The target, an NAD(P)-dependent oxidoreductase from Gammaproteobacteria (possibly a single domain of it), poses a two-part chemical problem. An exposed strand edge offers backbone groups that need hydrogen-bond partners, while the hydrophobic side chains beside it need shelter from water. The starting design was a 71-residue minibinder.

Target sequence: VFKGSELRNKTLGLVGYGNIGRRVARISRAFGMAVLVVDPFVAAEDINEPGLQKTTLEALFREADIVSLHLSSGPHSDGLVNAALLN

Starting binder: SPVVVVDIKDKDGKPKRIIITIDSDDDDDDKSLNVIPRNDEDGNPIIEVTVGKSRWIFIFKDGELIIIPLN

All structures and outcomes here came from a structure prediction model, and none was verified by experiment.

At the start, the binder's second strand and the loop after it paired with the target's backbone from Asp65 to Leu71. Hydrophobic side chains from several binder strands covered the target's Leu57, Phe61, Leu69 and Leu71. Each variant was built on the running best and compared with it.

## Variant 1

Ile19Asn/Ile20Phe/Asp23Phe underperformed in silico. The model could not place the binder reliably, so the new contacts were unknown. In the binder's pairing strand, Ile19 had touched the target's Phe2 and Ile66, and Ile20 its Leu69 and Leu71. The binder's Asp23, in the following loop, had bonded to that Leu71 through its backbone. Removing two strand-favoring isoleucines may have weakened the pairing. The starting design remained the running best.

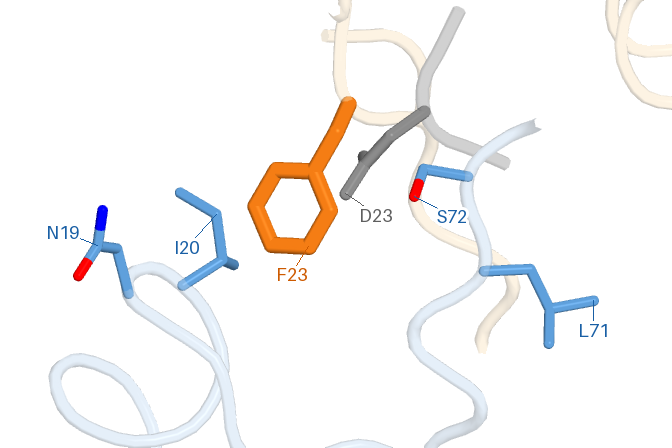
Asp23Phe near the target's Asn19, Ile20, Leu71 and Ser72, with the old side chain gray, the new one orange and target residues blue. In every panel, a dashed line is a polar contact in that particular model; only those that persist from model to model count as bonds in the text.

## Variant 2

Ile22Tyr/Glu64Ala came out ahead in the prediction. In the binder's loop, Ile22 had only grazed the target's Leu71, whereas tyrosine lay against Leu71 and Ser72 and hydrogen-bonded to Ser73. Alanine in the sixth strand removed a negative charge near the target's Glu58. The binder's Pro69 also reached the target's Val81. Either wider coverage or reduced repulsion could have helped, and both edits were carried forward.

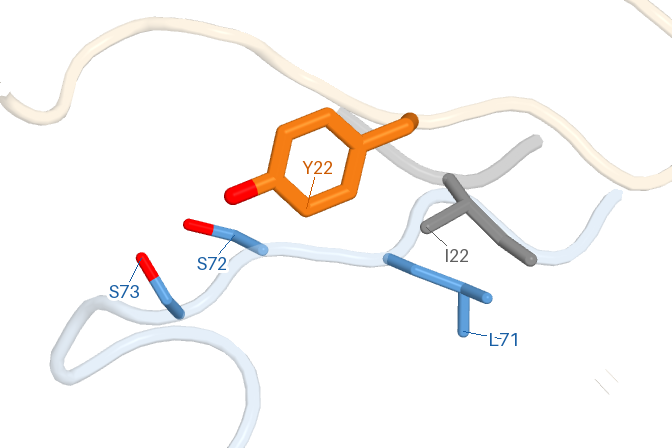
Ile22Tyr beside the target's Leu71, Ser72 and Ser73.

## Variant 3

For Lys14Leu/Arg17Glu/Phe58Tyr, the predicted effect was strongly negative, and no dependable complex emerged. The binder's Lys14 had formed a salt bridge with the target's Asp65, and its Arg17 had rested against the target's Val1, Phe2 and Ile66. The edits removed two positive charges and added a negative one near that aspartate. They also put a hydroxyl on the ring covering the target's Leu69 and Leu71. Any of these could have been costly.

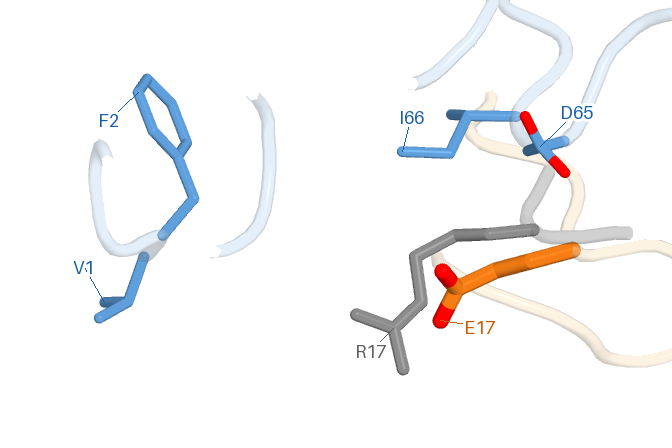
Arg17Glu near the target's Val1, Phe2, Asp65 and Ile66.

## Variant 4

Arg17Phe/Ile19Asn/Asp23Trp was less likely to bind, by the model. The binder's Phe17 kept the target's Phe2 but lost Val1 and Ile66. Its Asn19 also gave up Ile66, while hydrogen-bonding to Ser68, and its Trp23 added a backbone bond to the target's Ser73. The strands stayed paired, so the extra polar bonds apparently failed to make up for the lost nonpolar cover.

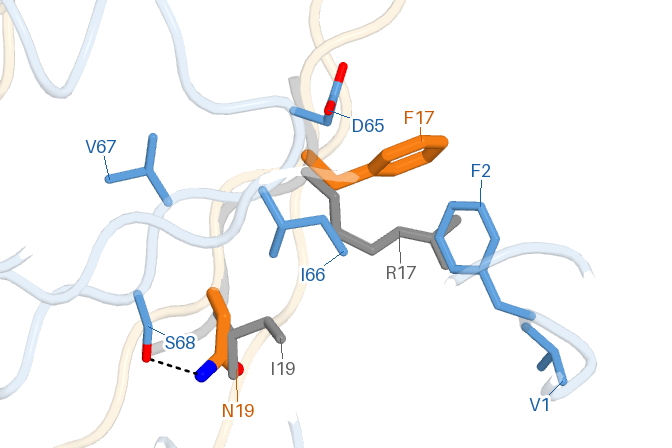
Arg17Phe and Ile19Asn with the target's Phe2, Asp65, Ile66 and Ser68.

## Variant 5

With Arg17Met/Phe58Met/Phe60Met, predicted affinity was lower. The methionines kept most of the old partners: the target's Phe2 and Ile66 at binder position 17, Leu69 and Leu71 at 58, and Phe61 at 60. However, the binder's Ile8 and Lys16 side chains slipped off that Phe61, and its Pro69 left the target's Val81. Flexible chains may have supported the surrounding interface less well than two rigid rings.

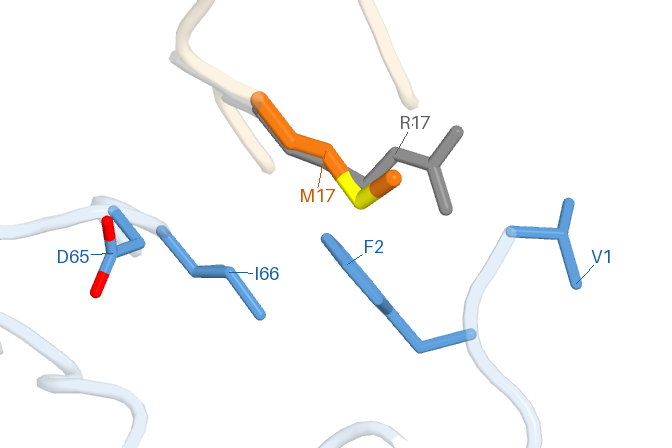
Arg17Met beside the target's Val1, Phe2, Asp65 and Ile66.

## Variant 6

Ile8Arg/Ile67Phe fell far behind in the prediction, with the binder's placement left uncertain. Ile8, in its first strand, had touched the target's Phe61, and Ile67, in its sixth, the target's Val81. A charge at one hydrophobic contact or excess bulk at the other could explain the result.

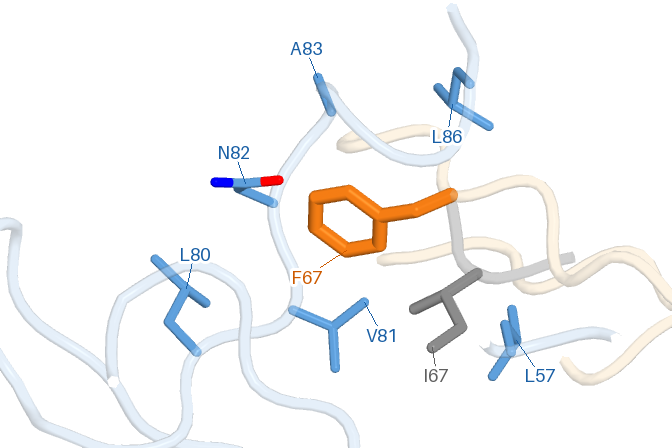
Ile67Phe near the target's Leu57, Leu80, Val81 and Leu86.

## Variant 7

Arg17Ile/Leu33Asn/Val51Leu was much less likely to bind, by the model, which found no convincing arrangement for the pair. Of the three binder residues, only Arg17 had consistently touched the target, along the strand edge and at Val1 and Phe2. Leu33 and Val51 sat in the third and fourth strands, so damage to the binder's own fold was another possibility.

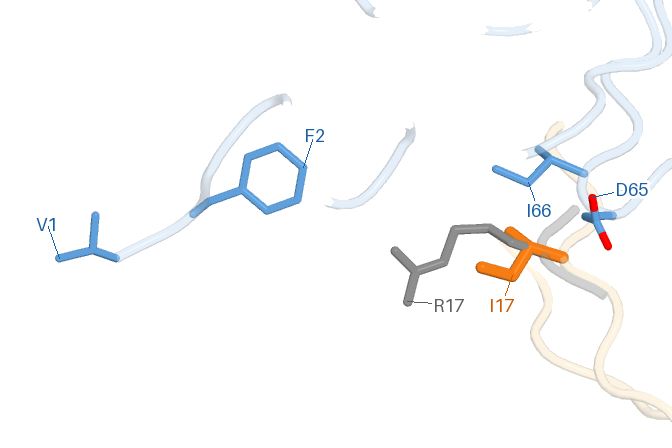
Arg17Ile near the target's Val1, Phe2, Asp65 and Ile66.

## Variant 8

Asp26Pro/Ser32Pro/Phe58Ile outperformed the running best in silico. Neither proline made lasting contact with the target, though both may have stiffened binder loops. In the fifth strand, Ile58 kept the target's Leu71 but gave up Leu69. The binder's Thr21 and Asp23 gained hydrogen bonds to the target's His70, and its Asp10 reached Phe61, while a few other contacts disappeared. Credit could not be divided, and all three edits were carried forward.

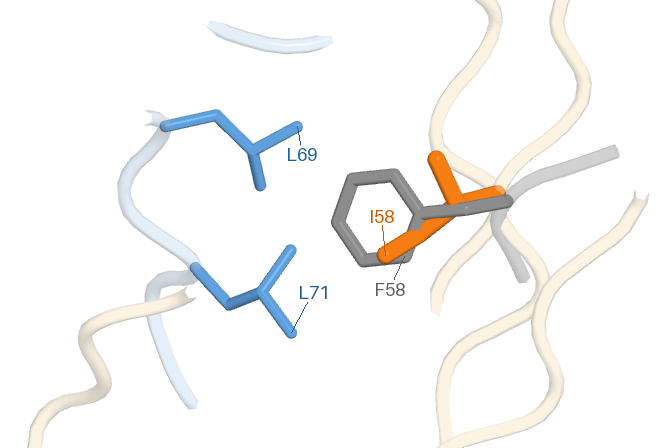
Phe58Ile beside the target's Leu69 and Leu71.

## Variant 9

Ile20Thr/Leu65Ile had a strongly negative predicted effect. The binder's smaller, more polar Thr20 retained the target's Leu71 but lost Leu69. In the sixth strand, Ile65 kept the target's Leu57 and met Phe61, but no longer reached Val15 or Leu69. Two hydrogen bonds to the target's His70 also went. Both edits thus withdrew from Leu69, a likely cost even though the binder's Ile18 now touched it.

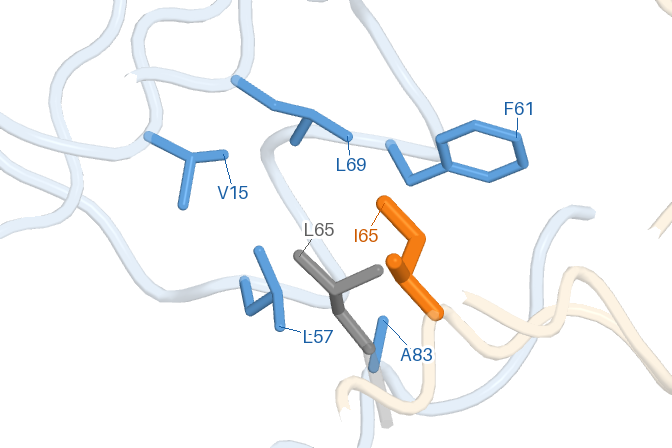
Leu65Ile among the target's Val15, Leu57, Phe61 and Leu69.

## Variant 10

Ala64Glu left predicted affinity essentially unchanged and was not kept. The binder's alanine had touched the target's Asn87, while glutamate found no regular partner. This position seemed peripheral, which suggested that Ile22Tyr had supplied the gain in variant 2, although the surrounding design had since changed.

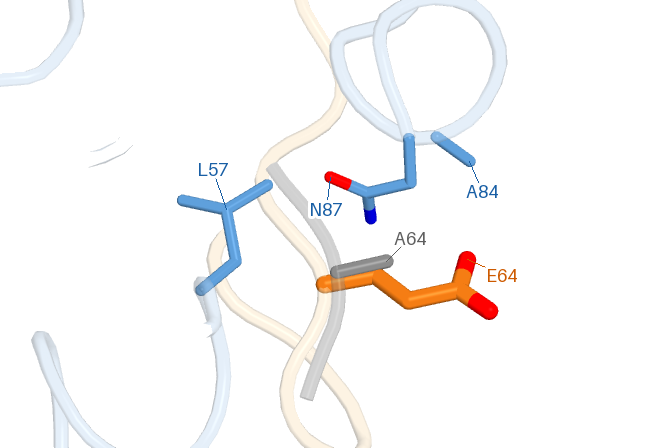
Ala64Glu near the target's Leu57, Ala84 and Asn87.

## Variant 11

Phe60Leu came out behind in the prediction. Leucine in the binder's fifth strand still touched the target's Phe61, but the pairing strand shifted its contacts. There Ile19 lost the target's Ser68, Ile20 lost Leu69 and Thr21 lost a hydrogen bond to His70, although Ile18 gained Leu69. Together with the earlier methionine, this suggested that a broad aromatic ring here helped seat the whole sheet.

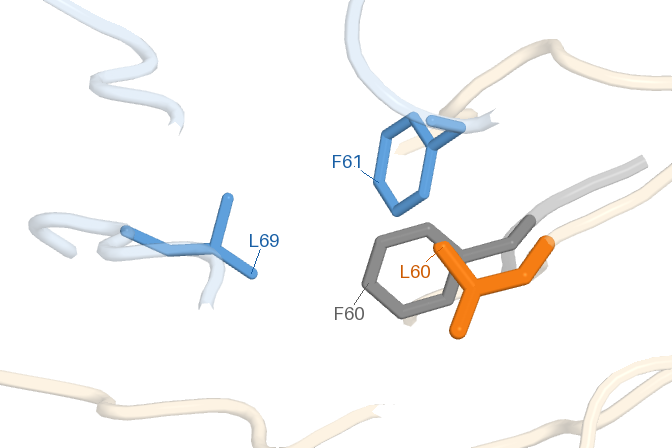
Phe60Leu beside the target's Phe61 and Leu69.

## Variant 12

Arg17Glu/Trp56His underperformed badly in silico. The binder's Glu17 preserved the backbone pairing but brought a negative charge near the target's Asp65. Trp56, in the fifth strand, had covered the target's Leu71, Ser72 and Ser73 and hydrogen-bonded to the Ser72 backbone. The smaller histidine reached only Leu71. The binder's Ile20 also left the target's Leu69, and bonds to His70 disappeared. Repulsion and reduced coverage were both plausible causes.

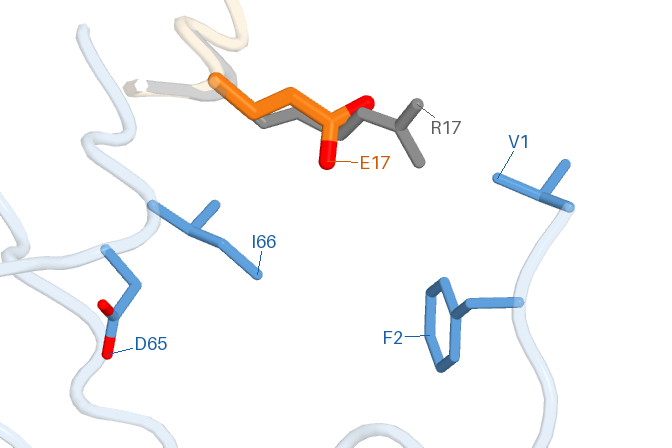
Arg17Glu with the target's Val1, Phe2, Asp65 and Ile66.

## Variant 13

Predicted affinity was higher with Asp23Pro. The binder's aspartate had hydrogen-bonded to the target's His70 and, through its backbone, to Leu71. Proline made neither bond and instead nestled against the target's Leu71, Ser72 and Ser73. The binder's Thr21 traded its hydrogen bonds to His70 for close contact, and its Ile18 regained the target's Leu69. A compact ring that restrained the loop and fitted the surface was apparently worth more than those bonds. Pro23 was carried forward.

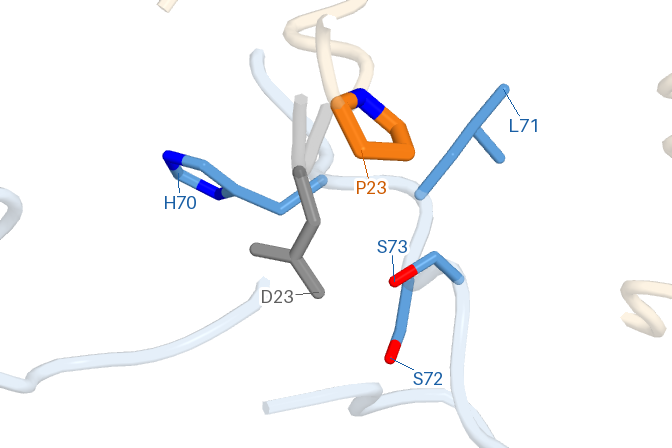
Asp23Pro beside the target's His70, Leu71, Ser72 and Ser73.

## Variant 14

The predicted effect of Leu65Val was negative. The binder's valine still met the target's Leu57 and Leu69 but fell short of Val15, and the binder's Ile20 lost Leu69. Isoleucine had missed Val15 too, suggesting that this recess needed leucine's shape, which branches farther from the backbone.

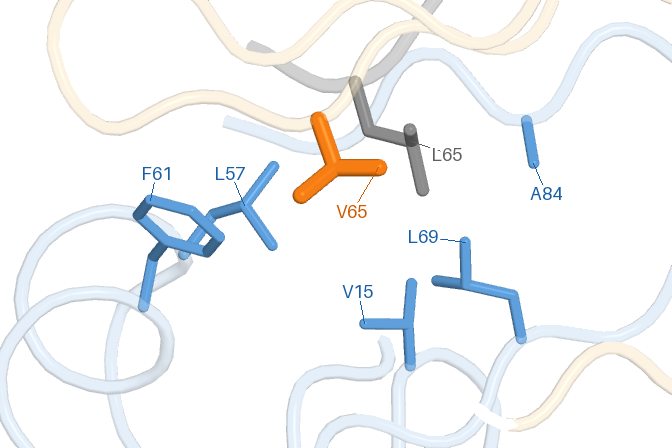
Leu65Val among the target's Val15, Leu57, Phe61 and Leu69.

## Variant 15

Val49Pro made the design far less likely to bind, by the model. Position 49, in the binder's fourth strand, still touched the target's Leu71. Yet the binder's Tyr22 and Pro23 both came off that leucine, and its Ile20 came off Leu69. Proline lacks a backbone NH and fits poorly within a sheet, so it probably distorted the support for these contacts.

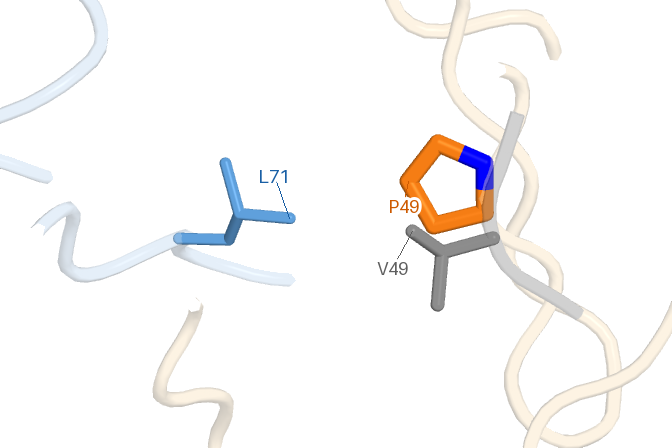
Val49Pro beside the target's Leu71.

## Variant 16

Arg17Gly/Phe60Leu/Ile68Leu gave much lower predicted affinity. The binder's Gly17 kept its backbone bonds but lost the target's Phe2, and its Leu60 kept Phe61 but lost Leu69. Position 68 stayed off the interface. The binder shifted, its Ile20 leaving the target's Leu69 and its Ile67 reaching Val81. Phe60Leu had already been unfavorable alone, and glycine may have loosened the pairing strand further.

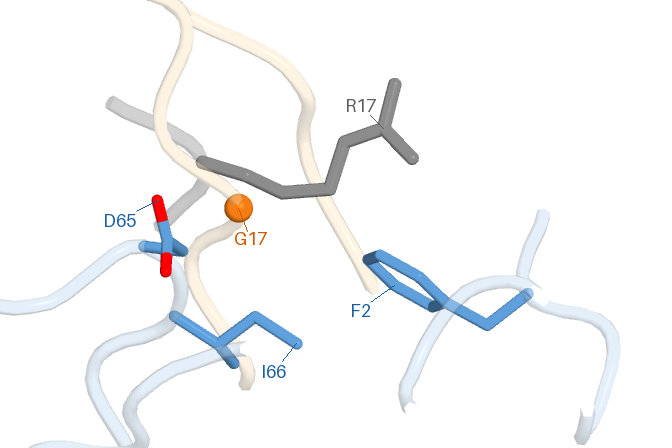
Arg17Gly near the target's Phe2, Asp65 and Ile66.

## Variant 17

Ile19Glu/Ile67Ser came out far behind in the prediction. The binder's Glu19 held its backbone bonds but lost side-chain contact with the target's Ile66 and Ser68. Its Ser67 left the target's Leu71 and only brushed Ser77. The binder's Pro23 and Leu65 also lost the target's Ser73 and Val15, respectively. Polar replacements probably left too much hydrophobic surface uncovered, despite intact strand pairing.

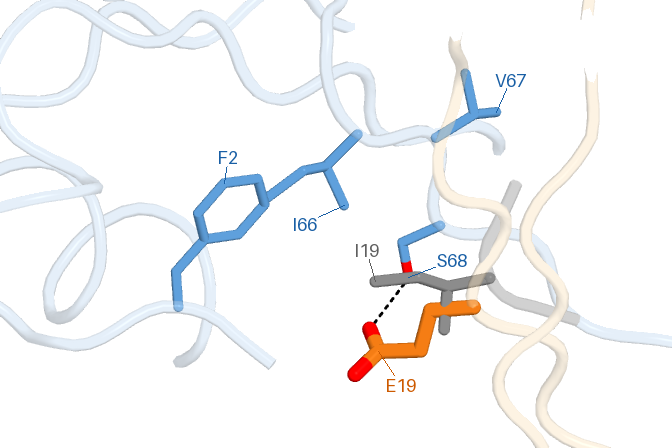
Ile19Glu near the target's Phe2, Ile66, Val67 and Ser68.

## Variant 18

Pro23Ser underperformed by a wide margin in silico. Serine replaced the ring's close fit with backbone bonds to the target's Leu71 and Ser73, and the binder's Thr21 and Tyr22 gained hydrogen bonds too. However, the binder's Ile20 and Leu65 both lost the target's Leu69, and its Trp56 lost the bond to Ser72. The freer loop seemed to gain polar contacts at the expense of the hydrophobic core.

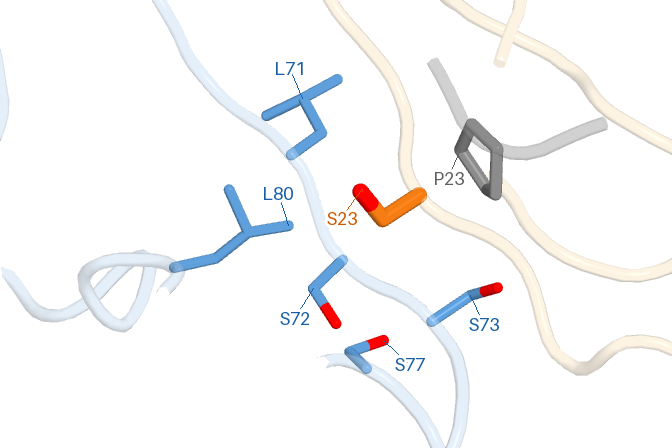
Pro23Ser beside the target's Leu71, Ser72 and Ser73.

## What the target wants

The overall best was variant 13, carrying Ile22Tyr/Asp23Pro/Asp26Pro/Ser32Pro/Phe58Ile/Glu64Ala. It came out far ahead of the starting design in the prediction, with a confidently modelled interface.

Final binder: SPVVVVDIKDKDGKPKRIIITYPSDPDDDDKPLNVIPRNDEDGNPIIEVTVGKSRWIIIFKDGALIIIPLN

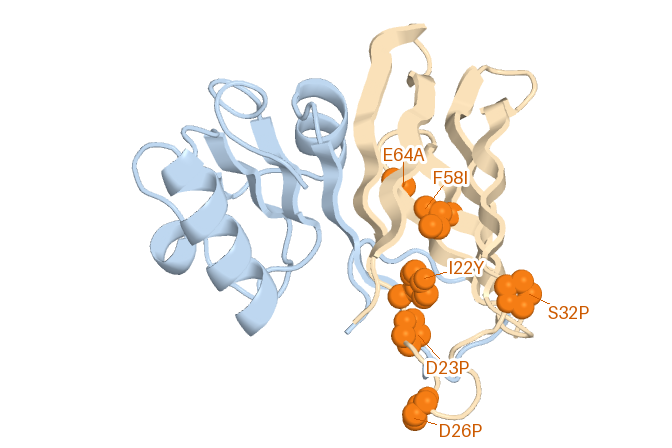
The final complex, with the target pale blue, the binder pale orange and side chains that differ from the start as orange spheres.

The predictions favored a binder strand paired with the target's Asp65, Val67, Leu69 and Leu71, with hydrophobic side chains around it. Binder Ile18, Ile20, Ile58, Phe60 and Leu65 covered the target's Leu69, and loss of the Ile20 contact repeatedly accompanied poorer outcomes. Binder Tyr22, Pro23, Val49, Trp56 and Ile67 helped enclose the target's Leu71.

Single edits gave the firmest guidance on the binder: a rigid proline at 23, an aromatic ring at 60 against the target's Phe61, leucine at 65 to reach the target's Val15, and no proline at 49. Position 64 accepted alanine or glutamate. Combined edits pointed less certainly to isoleucine at 19, 20 and 67 and tryptophan at 56. Every replacement of Arg17 fared worse, but none was tested alone.

The predictions argued against polar or shortened side chains over the hydrophobic patch, added negative charge near the target's Asp65, and hydrogen bonds gained at the cost of close nonpolar contact.